The target was L-lysine 2,3-aminomutase from Piscirickettsia.

Target sequence: MTSIIHGSSTKVQRQDWQTELKNAFRCPKVLLSYLELDPEQHLPGAKKGHQLFKTIVPLSFAKRIEKANPTDPLLLQVLPSSQEATPTLGYNPDPLEERNYNPTTGLLHKYHNRVLFITSGNCPVNCRYCFRRHFPYNQNNPSKAGWLNAINYIQNHPEIDEVILSGGDPLSLKDSTLFWLINQLEAVPHLKYLRIHSRFPVMIPSRITDDFLTILKNTRFISTVVIHSNHPQEIDDEVNAALLKLKHAGITTLNQGLLLKGINNSSEVLIKLSHRLYQSGVLPYYLHLLDPVEGAGHFDIQDKEAAKTIIKEMMEKLPGYLVPKLAYEEPGRAYKVTLSPFSS

Starting minibinder sequence: MRRRDVPYEIVLVDADDDDLVLYRARAVVDGEEYAALGVARASLSPAEREEFLAALADMAVNAPDDGSVSRNREDGELQWYIRSYRVRR

Predicted structure:
């Protein structure tokens, strides 16, 4: 028998998901060329939208977009357009007024039992409806030292039993940083639950690494991953396989989506999404009404009754656990507001 | 507590810029795969890193199913942390 130290002392070779993130489409002209869309028709609007909110589209997601189709439901989520410059009544840069709930840098404490950690300003995609598209991340993207200050706040608030990792996207952090952060959080004895809000499983499914799964399986926390998917076309075989890794690791996985005009504002699309999610081990959680963030008004169906009708039609064809709760967030409330399809 | 007669390997998994480095150690003992995951400061001296890697290997080869070990600086700042686990348990 021999003992072998087979370590690599060289710098880490970049993982597949890191390479994909580095190589994401960031130029509207290059994206349009890849998608076979006429630049004379589309580039002026895309440049205008890009100046307001930069373009980031990973190749894995772009591959699912139908080429030469300017109304593809995935394309509409990620291609900047001139519609983003059109003012919409009631829309503003900070629709959820998150600065009112920010007791220390990078921590939001809006609801009694839980806090939201702003872990990174980076995302795998810049979705055109992002409610934080104007968020001042430079004022709320703390160093690791700043996270220790946020953990001290949690230590002093024993009513907090859940930490939600959020921000841009917390899975833009490397597994090394996630492992370190979760270990620091484990030192707080009254914390019980860890929730991760991420679009990475859909956008860059290779982000679901074996080491990520190991970190979540071996923490004392009861862990939940909440993904964000708005259309069944987003969930191809690669996404399905990544999501099933979470299920097979015993990690609760839920979906939250937005009701988006021209993308998923029909019961037929949302029923198909619920089935695709379930086949991937994911339960639908919330269907949010659009947050009134400046630049997103063209996605707004502007009709809560139409939203209720969509949910009712879903209930007619799906079991209860496959129908998401219709909800929105109202600043100043101690809870997320849910809407019954049958009236309040 | 060392098991020098069991082969193991260590792979550098990722690094967070100039701050944290993640390593994974694996060993096969009596047909079963054991592993440990360890994160350490990039700023460790060569001697400190050698000691950390030895501890990581030891955890993979000799650790109980759900063991952990850590080292902090004098000010309480974490230098490194290791957690052992069994693959497919």
């Amino acid at each position: 028998m021999t003992s072998i130290i087979h370590g690599s002392s060289t710098k880490v070779q970049r993982q597949d998901w890191q390479t994909e993130l580095k190589n994401a489409f960031r130029c509207p002209k290059v994206l349009l060329s890849y998608l076979e869309l006429d630049p004379e028709q589309h580039l002026p609007g895309a440049k205008k939208g890009h100046q307001l909110f930069k373009t980031i589209v990973p190749l894995s997601f772009a591959k699912r977009i139908e080429k030469a189709n300017p109304t593809d439901p995935l394309l509409l989520q990620v291609l900047p357009s001139s519609q983003e410059a059109t003012p919409t009544l009631g829309y503003n840069p900070d629709p959820l007024e998150e600065r009112n709930y920010n007791p220390t840098t990078g921590l939001l404490h809006k609801y009694h039992n839980r806090v939201l950690f702003i872990t990174s300003g980076n995302c795998p995609v810049n979705c055109r409806y992002c409610f934080r598209r104007h968020f001042p991340y430079n004022q709320n993207n703390p160093s690791k030292a700043g996270w220790l200050n946020a953990i001290n706040y949690i230590q002093n608030h024993p009513e907090i039993d859940e930490v939600i990792l959020s921000g841009g996207d917390p899975l833009s952090l490397k597994d090394s940083t996630l492992f370190w952060l979760i270990n620091q959080l484990e030192a707080v004895p009254h914390l019980k639950y860890l929730r991760i809000h991420s679009r990475f499983p859909v956008m860059i499914p290779s982000r679901i690494t074996d080491d990520f799964l190991t970190i979540l399986k071996n923490t004392r926390f009861i862990s939940t991953v909440v993904i964000h998917s708005n259309h069944p076309q987003e969930i191809d075989d690669e996404v399905n396989a990544a999501l099933l890794k979470l299920k097979h690791a015993g990690i609760t996985t839920l979906n939250q989506g937005l009701l988006l005009k021209g993308i998923n504002n029909s019961s037929e699309v949302l029923i198909k999404l619920s089935h695709r999610l379930y086949q991937s081990g994911v339960l639908p959680y919330y269907l949010h009404l659009l947050d009134p963030v400046e630049g997103a008004g063209h996605f707004d169906i502007q009709d809560k009754e139409a939203a209720k009708t969509i949910i009712k039609e879903m209930m007619e064809k799906l079991p209860g656990y496959l129908v998401p709760k219709l909800a929105y967030e109202e600043p100043g409330r101690a809870y997320k507001v849910t809407l019954s399809p049958f009236s309040s | 507590m060392r098991r020098r007669d069991v082969p193991y390997e260590i792979v550098l998994v990722d690094a967070d810029d100039d701050d944290l480095v993640l390593y994974r150690a694996r060993a096969v003992v009596d047909g079963e795969e054991y592993a440990a995951l360890g994160v350490a400061r990039a700023s460790l001296s060569p001697a400190e890193r050698e000691e950390f890697l030895a501890a990581l290997a030891d955890m993979a080869v000799n650790a109980p199913d759900d063991g952990s070990v850590s080292r902090n600086r004098e000010d309480g700042e974490l230098q490194w942390y290791i957690r052992s686990y069994r693959v497919r348990r």

All structures and outcomes described here were predicted computationally, not measured in experiments.

For the binder carrying A15R+L20F, predicted association with the target was about on par with the starting design, which was kept. Binder L20 had packed against target K144, S176, T177 and W180, and phenylalanine retained all but S176, suggesting room for a larger hydrophobic group. Binder position 15 traded contact with target V12 for a backbone hydrogen bond to K174.

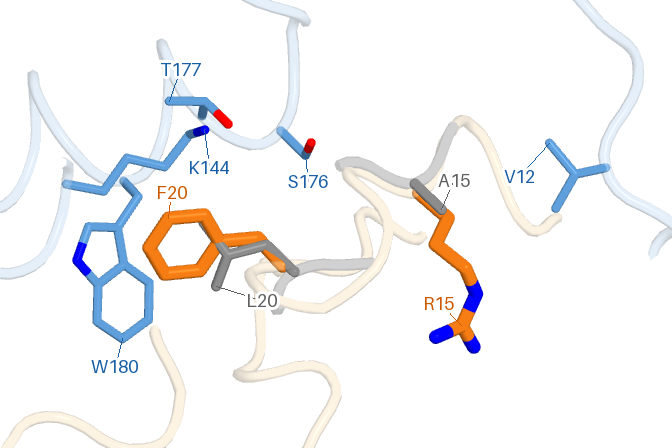
A15R+L20F near target V12, K144, S176, T177 and W180, with old side chains gray, new ones orange and target residues blue. The close-ups each come from a single predicted structure, whose polar contacts are dashed; only those that persist from model to model count as bonds in the text.

For the R3E+L20A mutant, predicted affinity fell sharply relative to the starting design. Binder position 3 had no persistent target contact in either form, while A20 reached only target W180. Lost packing against target K144, S176 and T177 was the likelier cause.

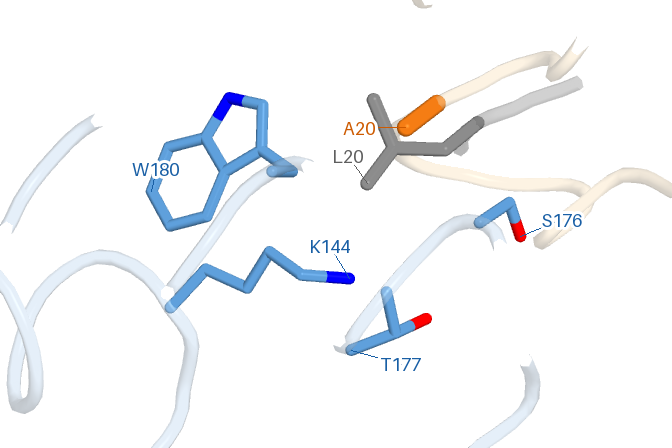
L20A with target K144, S176, T177 and W180.

Carrying D16Y+L78I, the binder was predicted to interact far more weakly than the starting design. Binder D16 had grazed target K174, and binder L78 had rested against target W180. The mutant could not be placed reliably, so the contacts did not reveal which mutation mattered.

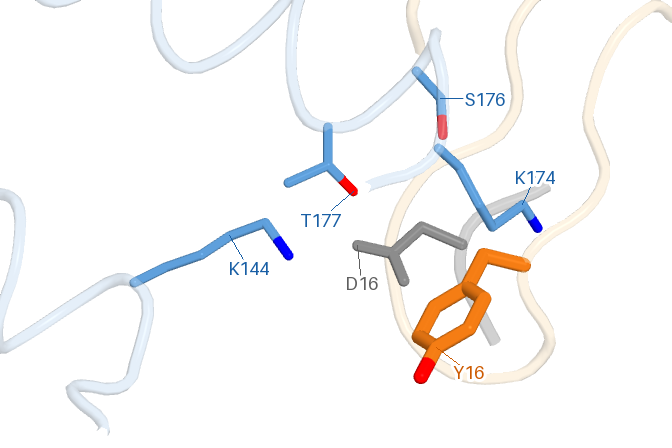
D16Y with target K144, K174, S176 and T177.

Mutant D19E+L37A showed a large loss in computed affinity. Binder D19 had formed a salt bridge with target K144, and binder L37 had packed against target F179 and I215. No dependable binding geometry emerged, but because glutamate preserves the charge, removal of the leucine's hydrophobic bulk seemed the more probable cause.

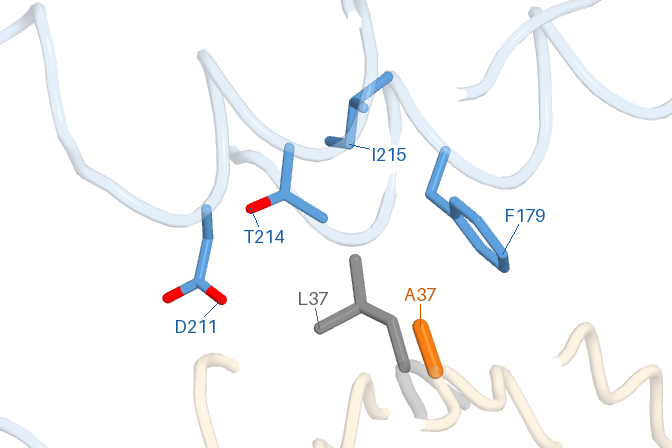
L37A with target F179, D211, T214 and I215.

When V69S+Y81H was introduced, the modelled complex was tighter, and this became the best design so far. Binder H81 kept the tyrosine's packing against target F179 and N183 and added a hydrogen bond to N183, while position 69 stayed off the interface. The binder also shifted, forming backbone hydrogen bonds from its L12 to target K11 and Q13, and from its V13 to target Q15. This strand pairing may have contributed, although neither mutation was tested alone.

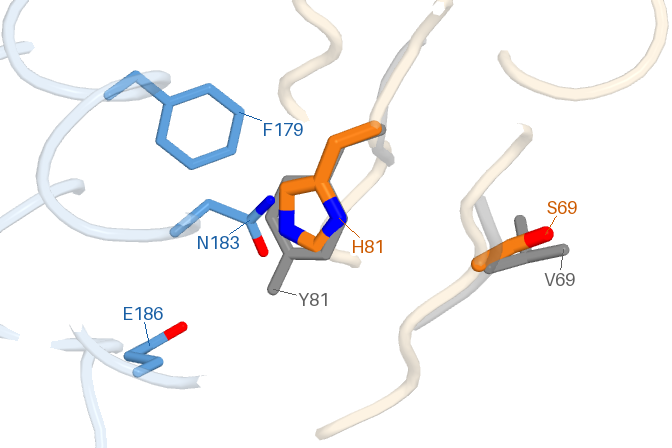
V69S+Y81H with target F179, N183 and E186.

With R2M+L37M, predicted association was roughly on par with the best design so far, and neither mutation was kept. Binder position 2 made no lasting contact. M37 retained the leucine's contacts with target F179 and T214 and also reached D211 and I215, so a flexible hydrophobic chain appeared acceptable but no better.

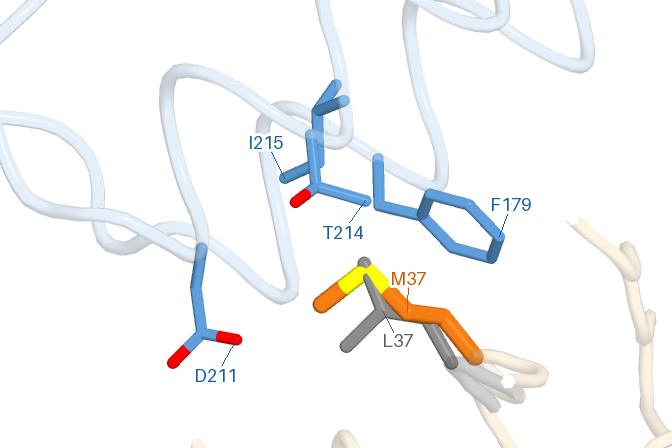
L37M with target F179, D211, T214 and I215.

For the A35G+D66R mutant, predicted affinity rose, and both mutations were carried forward. Binder D66 had not engaged the target, whereas the longer arginine hydrogen-bonded to the backbone of target K217 and packed against N218. That reach plausibly helped, although an indirect effect of binder G35, which like the alanine lacked steady contacts, could not be excluded.

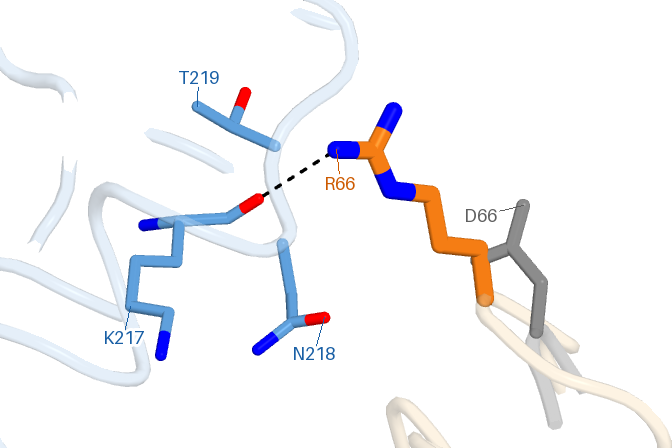
D66R with target K217, N218 and T219.

Carrying L37F+R83N, the binder formed a far weaker predicted interaction than the best design so far. Binder R83 had made a salt bridge with target E186 and a hydrogen bond to the backbone of N218. The short, neutral asparagine lost both, though it still touched target F179 and bonded to N183. Binder F37 reached the same residues as the tolerated methionine, which pointed toward position 83 without ruling out crowding by the rigid ring.

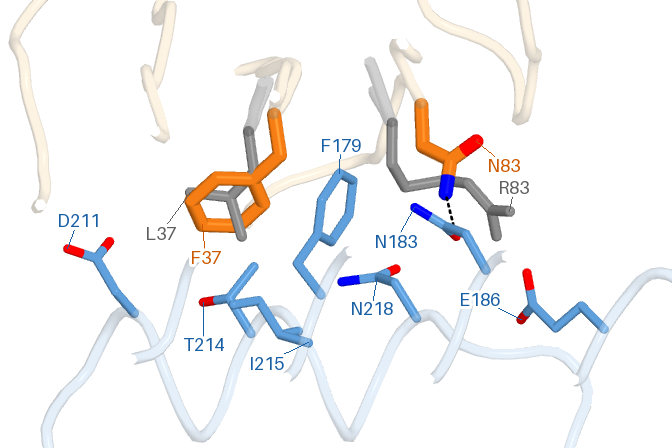
L37F+R83N with target F179, N183, E186, I215 and N218.

Mutant V21T+L37A showed a large loss in predicted affinity and had no reliable placement. Binder V21 had only brushed target S176, whereas binder L37 had lain against target F179 and T214. This second steep drop with L37A, beside a different partner mutation, suggested that position 37 needed a substantial hydrophobic side chain.

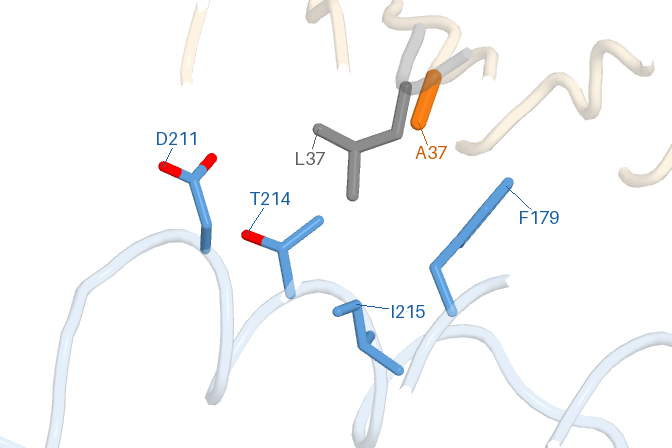
L37A with target F179, D211, T214 and I215.

When V39F+A54R was introduced, the computed complex was tighter, making this the best design so far. Binder V39 had contacted target S176, F179 and W180, while phenylalanine contacted F179, W180 and N183. Position 54, on the binder's helix, had no steady contact before or after. Packing a ring against the target's aromatic pair was a reasonable explanation, though the mutations were not separated.

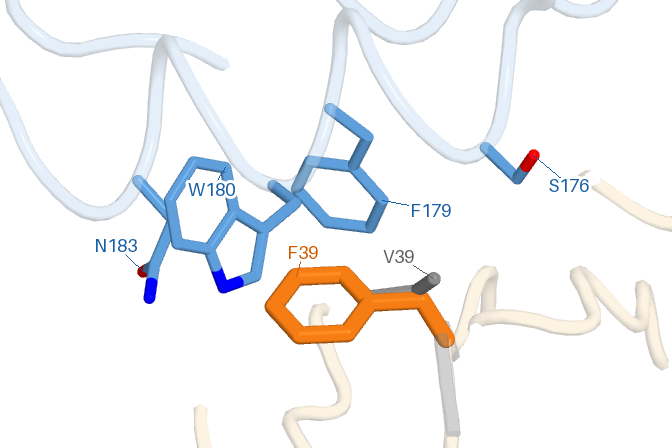
V39F with target S176, F179, W180 and N183.

For the binder carrying V11T+L20A, predicted association was strongly disfavored relative to the best design so far. Binder T11 packed against target K11 and Q13 as valine had. Binder A20, however, lost target W180 and scarcely reached K144 and S176, and binder F39 lost target N183. As before, alanine seemed too small for position 20.

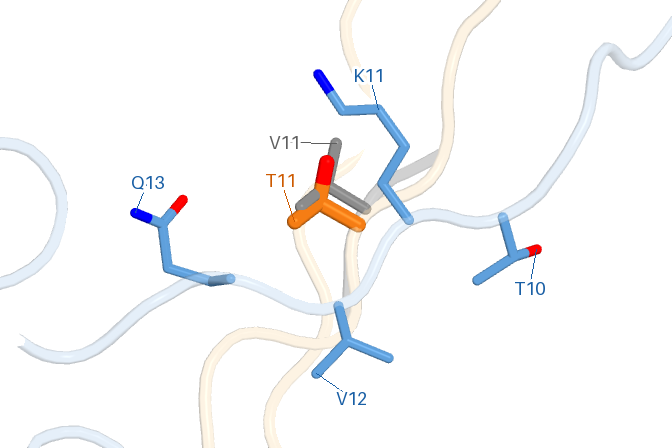
V11T with target T10, K11, V12 and Q13.

For the A15S+E50K mutant, predicted affinity stayed about level, and the mutations were not retained. Binder position 15 bonded to target K174 through its backbone as either alanine or serine, which probably explained the tolerance. The charge reversal at binder position 50 removed only a marginal contact with target H6.

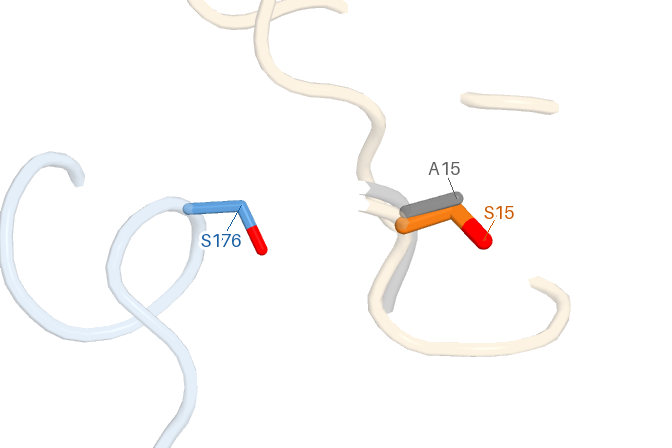
A15S with target S176.

Carrying L20V+R54Y, the binder was expected to interact more weakly than the best design so far. Binder V20 kept target S176 and W180 but lost K144, while position 54 remained out of contact. The result fitted a size requirement at position 20, with leucine and phenylalanine sufficient, valine short and alanine much too short.

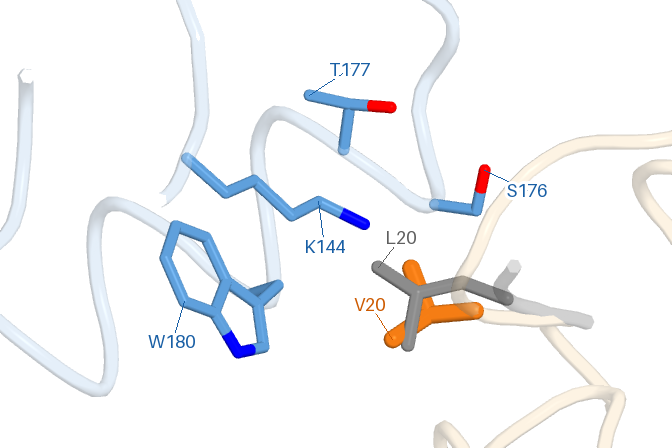
L20V with target K144, S176, T177 and W180.

Mutant L22V+R83Y showed a large loss in computed affinity. Binder L22 had packed against target D175, S176 and F179, and binder R83 had made polar bonds to target N183, E186 and N218. Shortening the leucine or removing the positive charge could each have been responsible, but the mutant's placement was too uncertain to tell.

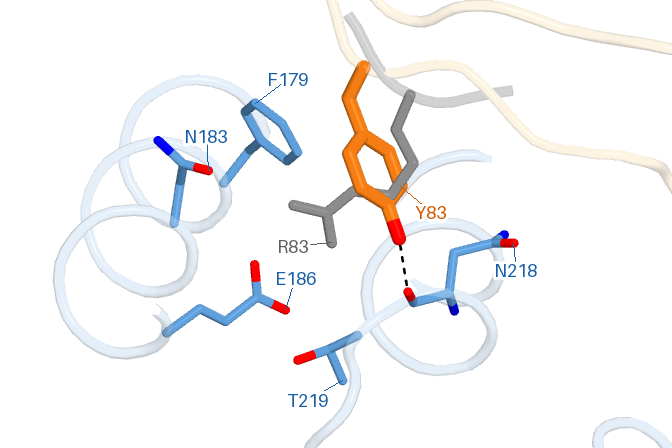
R83Y with target F179, N183, E186, N218 and T219.

When I10D+D17Y was introduced, the modelled complex was far weaker and the binder sat differently. Binder I10 had lightly touched target T10 and K11, whereas aspartate made no steady contact. Binder position 17 went from grazing target K174 to packing against K144, W147 and T177. These contacts belonged to another binding arrangement and apparently did not compensate for leaving the previous one.

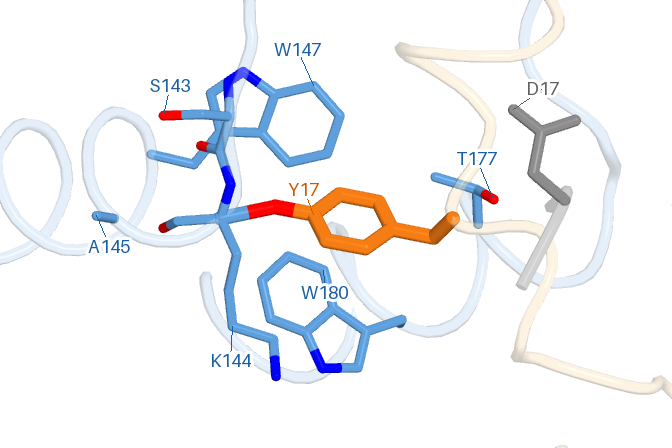
D17Y with target K144, W147 and T177, with the old binder superimposed on the new pose.

With I10H+L12D, predicted association was disfavored relative to the best design so far. The binder shifted, and its H10 met target Y137. Binder D12 lost the leucine's packing against target V12 and its backbone hydrogen bonds with K11 and Q13, and the salt bridge from binder E9 to target K11 also disappeared. Aspartate is charged and favors strands poorly, so it may have undone the pairing, although H10 could have contributed.

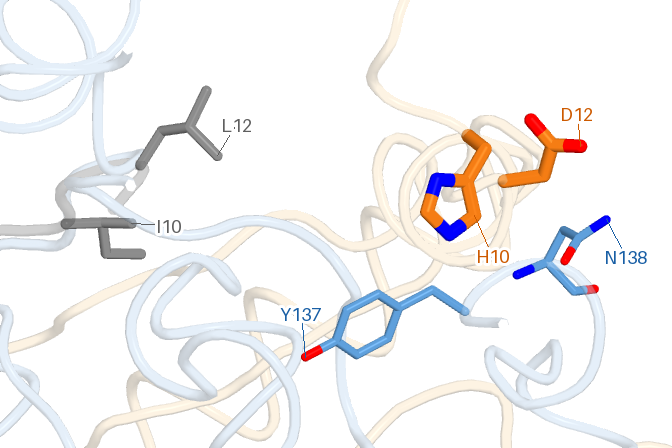
I10H+L12D with target Y137 and N138, with the old binder superimposed on the new pose.

For the V13L+F39I mutant, predicted affinity fell. Binder I39 reverted to the original valine's contacts, touching target S176 instead of N183, consistent with a preference for an aromatic ring. Binder L13 kept target D211 and gained Q13 but lost the backbone hydrogen bond to Q15, so either mutation could have accounted for the decline.

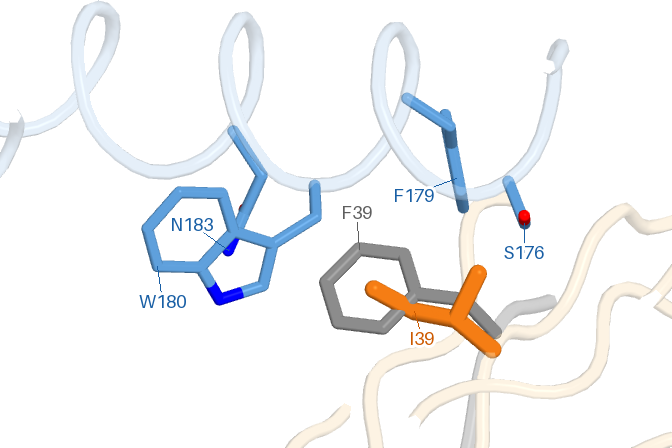
F39I with target S176, F179, W180 and N183.

The best design overall carried A35G+V39F+A54R+D66R+V69S+Y81H. It had a confidently modelled interface and was predicted to bind far better than the starting design.

Final sequence: MRRRDVPYEIVLVDADDDDLVLYRARAVVDGEEYGALGFARASLSPAEREEFLRALADMAVNAPDRGSSSRNREDGELQWHIRSYRVRR

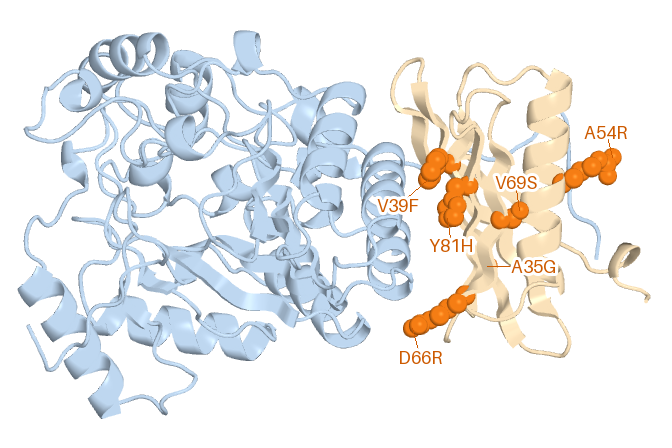
The final complex, with the target pale blue, the binder pale orange and side chains that differ from the start as orange spheres.

Overall, the predictions favored a hydrophobic sheet face, formed by binder L20, L22, L37 and F39, covering the target helix around S176, F179 and W180. Leucine or phenylalanine suited position 20, leucine or methionine position 37, and phenylalanine position 39. Beside this patch, they favored polar reach, with binder H81 bonding to target N183 and binder R83 to target E186 and the N218 backbone. Binder R66 accompanied a gain, although its contacts did not persist in the final model.

The favored designs also paired the binder strand around L12 and V13 with target residues K11 to Q15. Further support in the final model came from hydrogen bonds between binder D14 and target S176, and from salt bridges joining binder D16 and D19 to target K144 and binder R24 to target D211. Because mutations came in pairs, individual preferences remained inferences. On that basis, the predictions argued against small side chains at binder positions 20 and 37, replacement of the arginine at 83, and polar or charged substitutions at 10 and 12.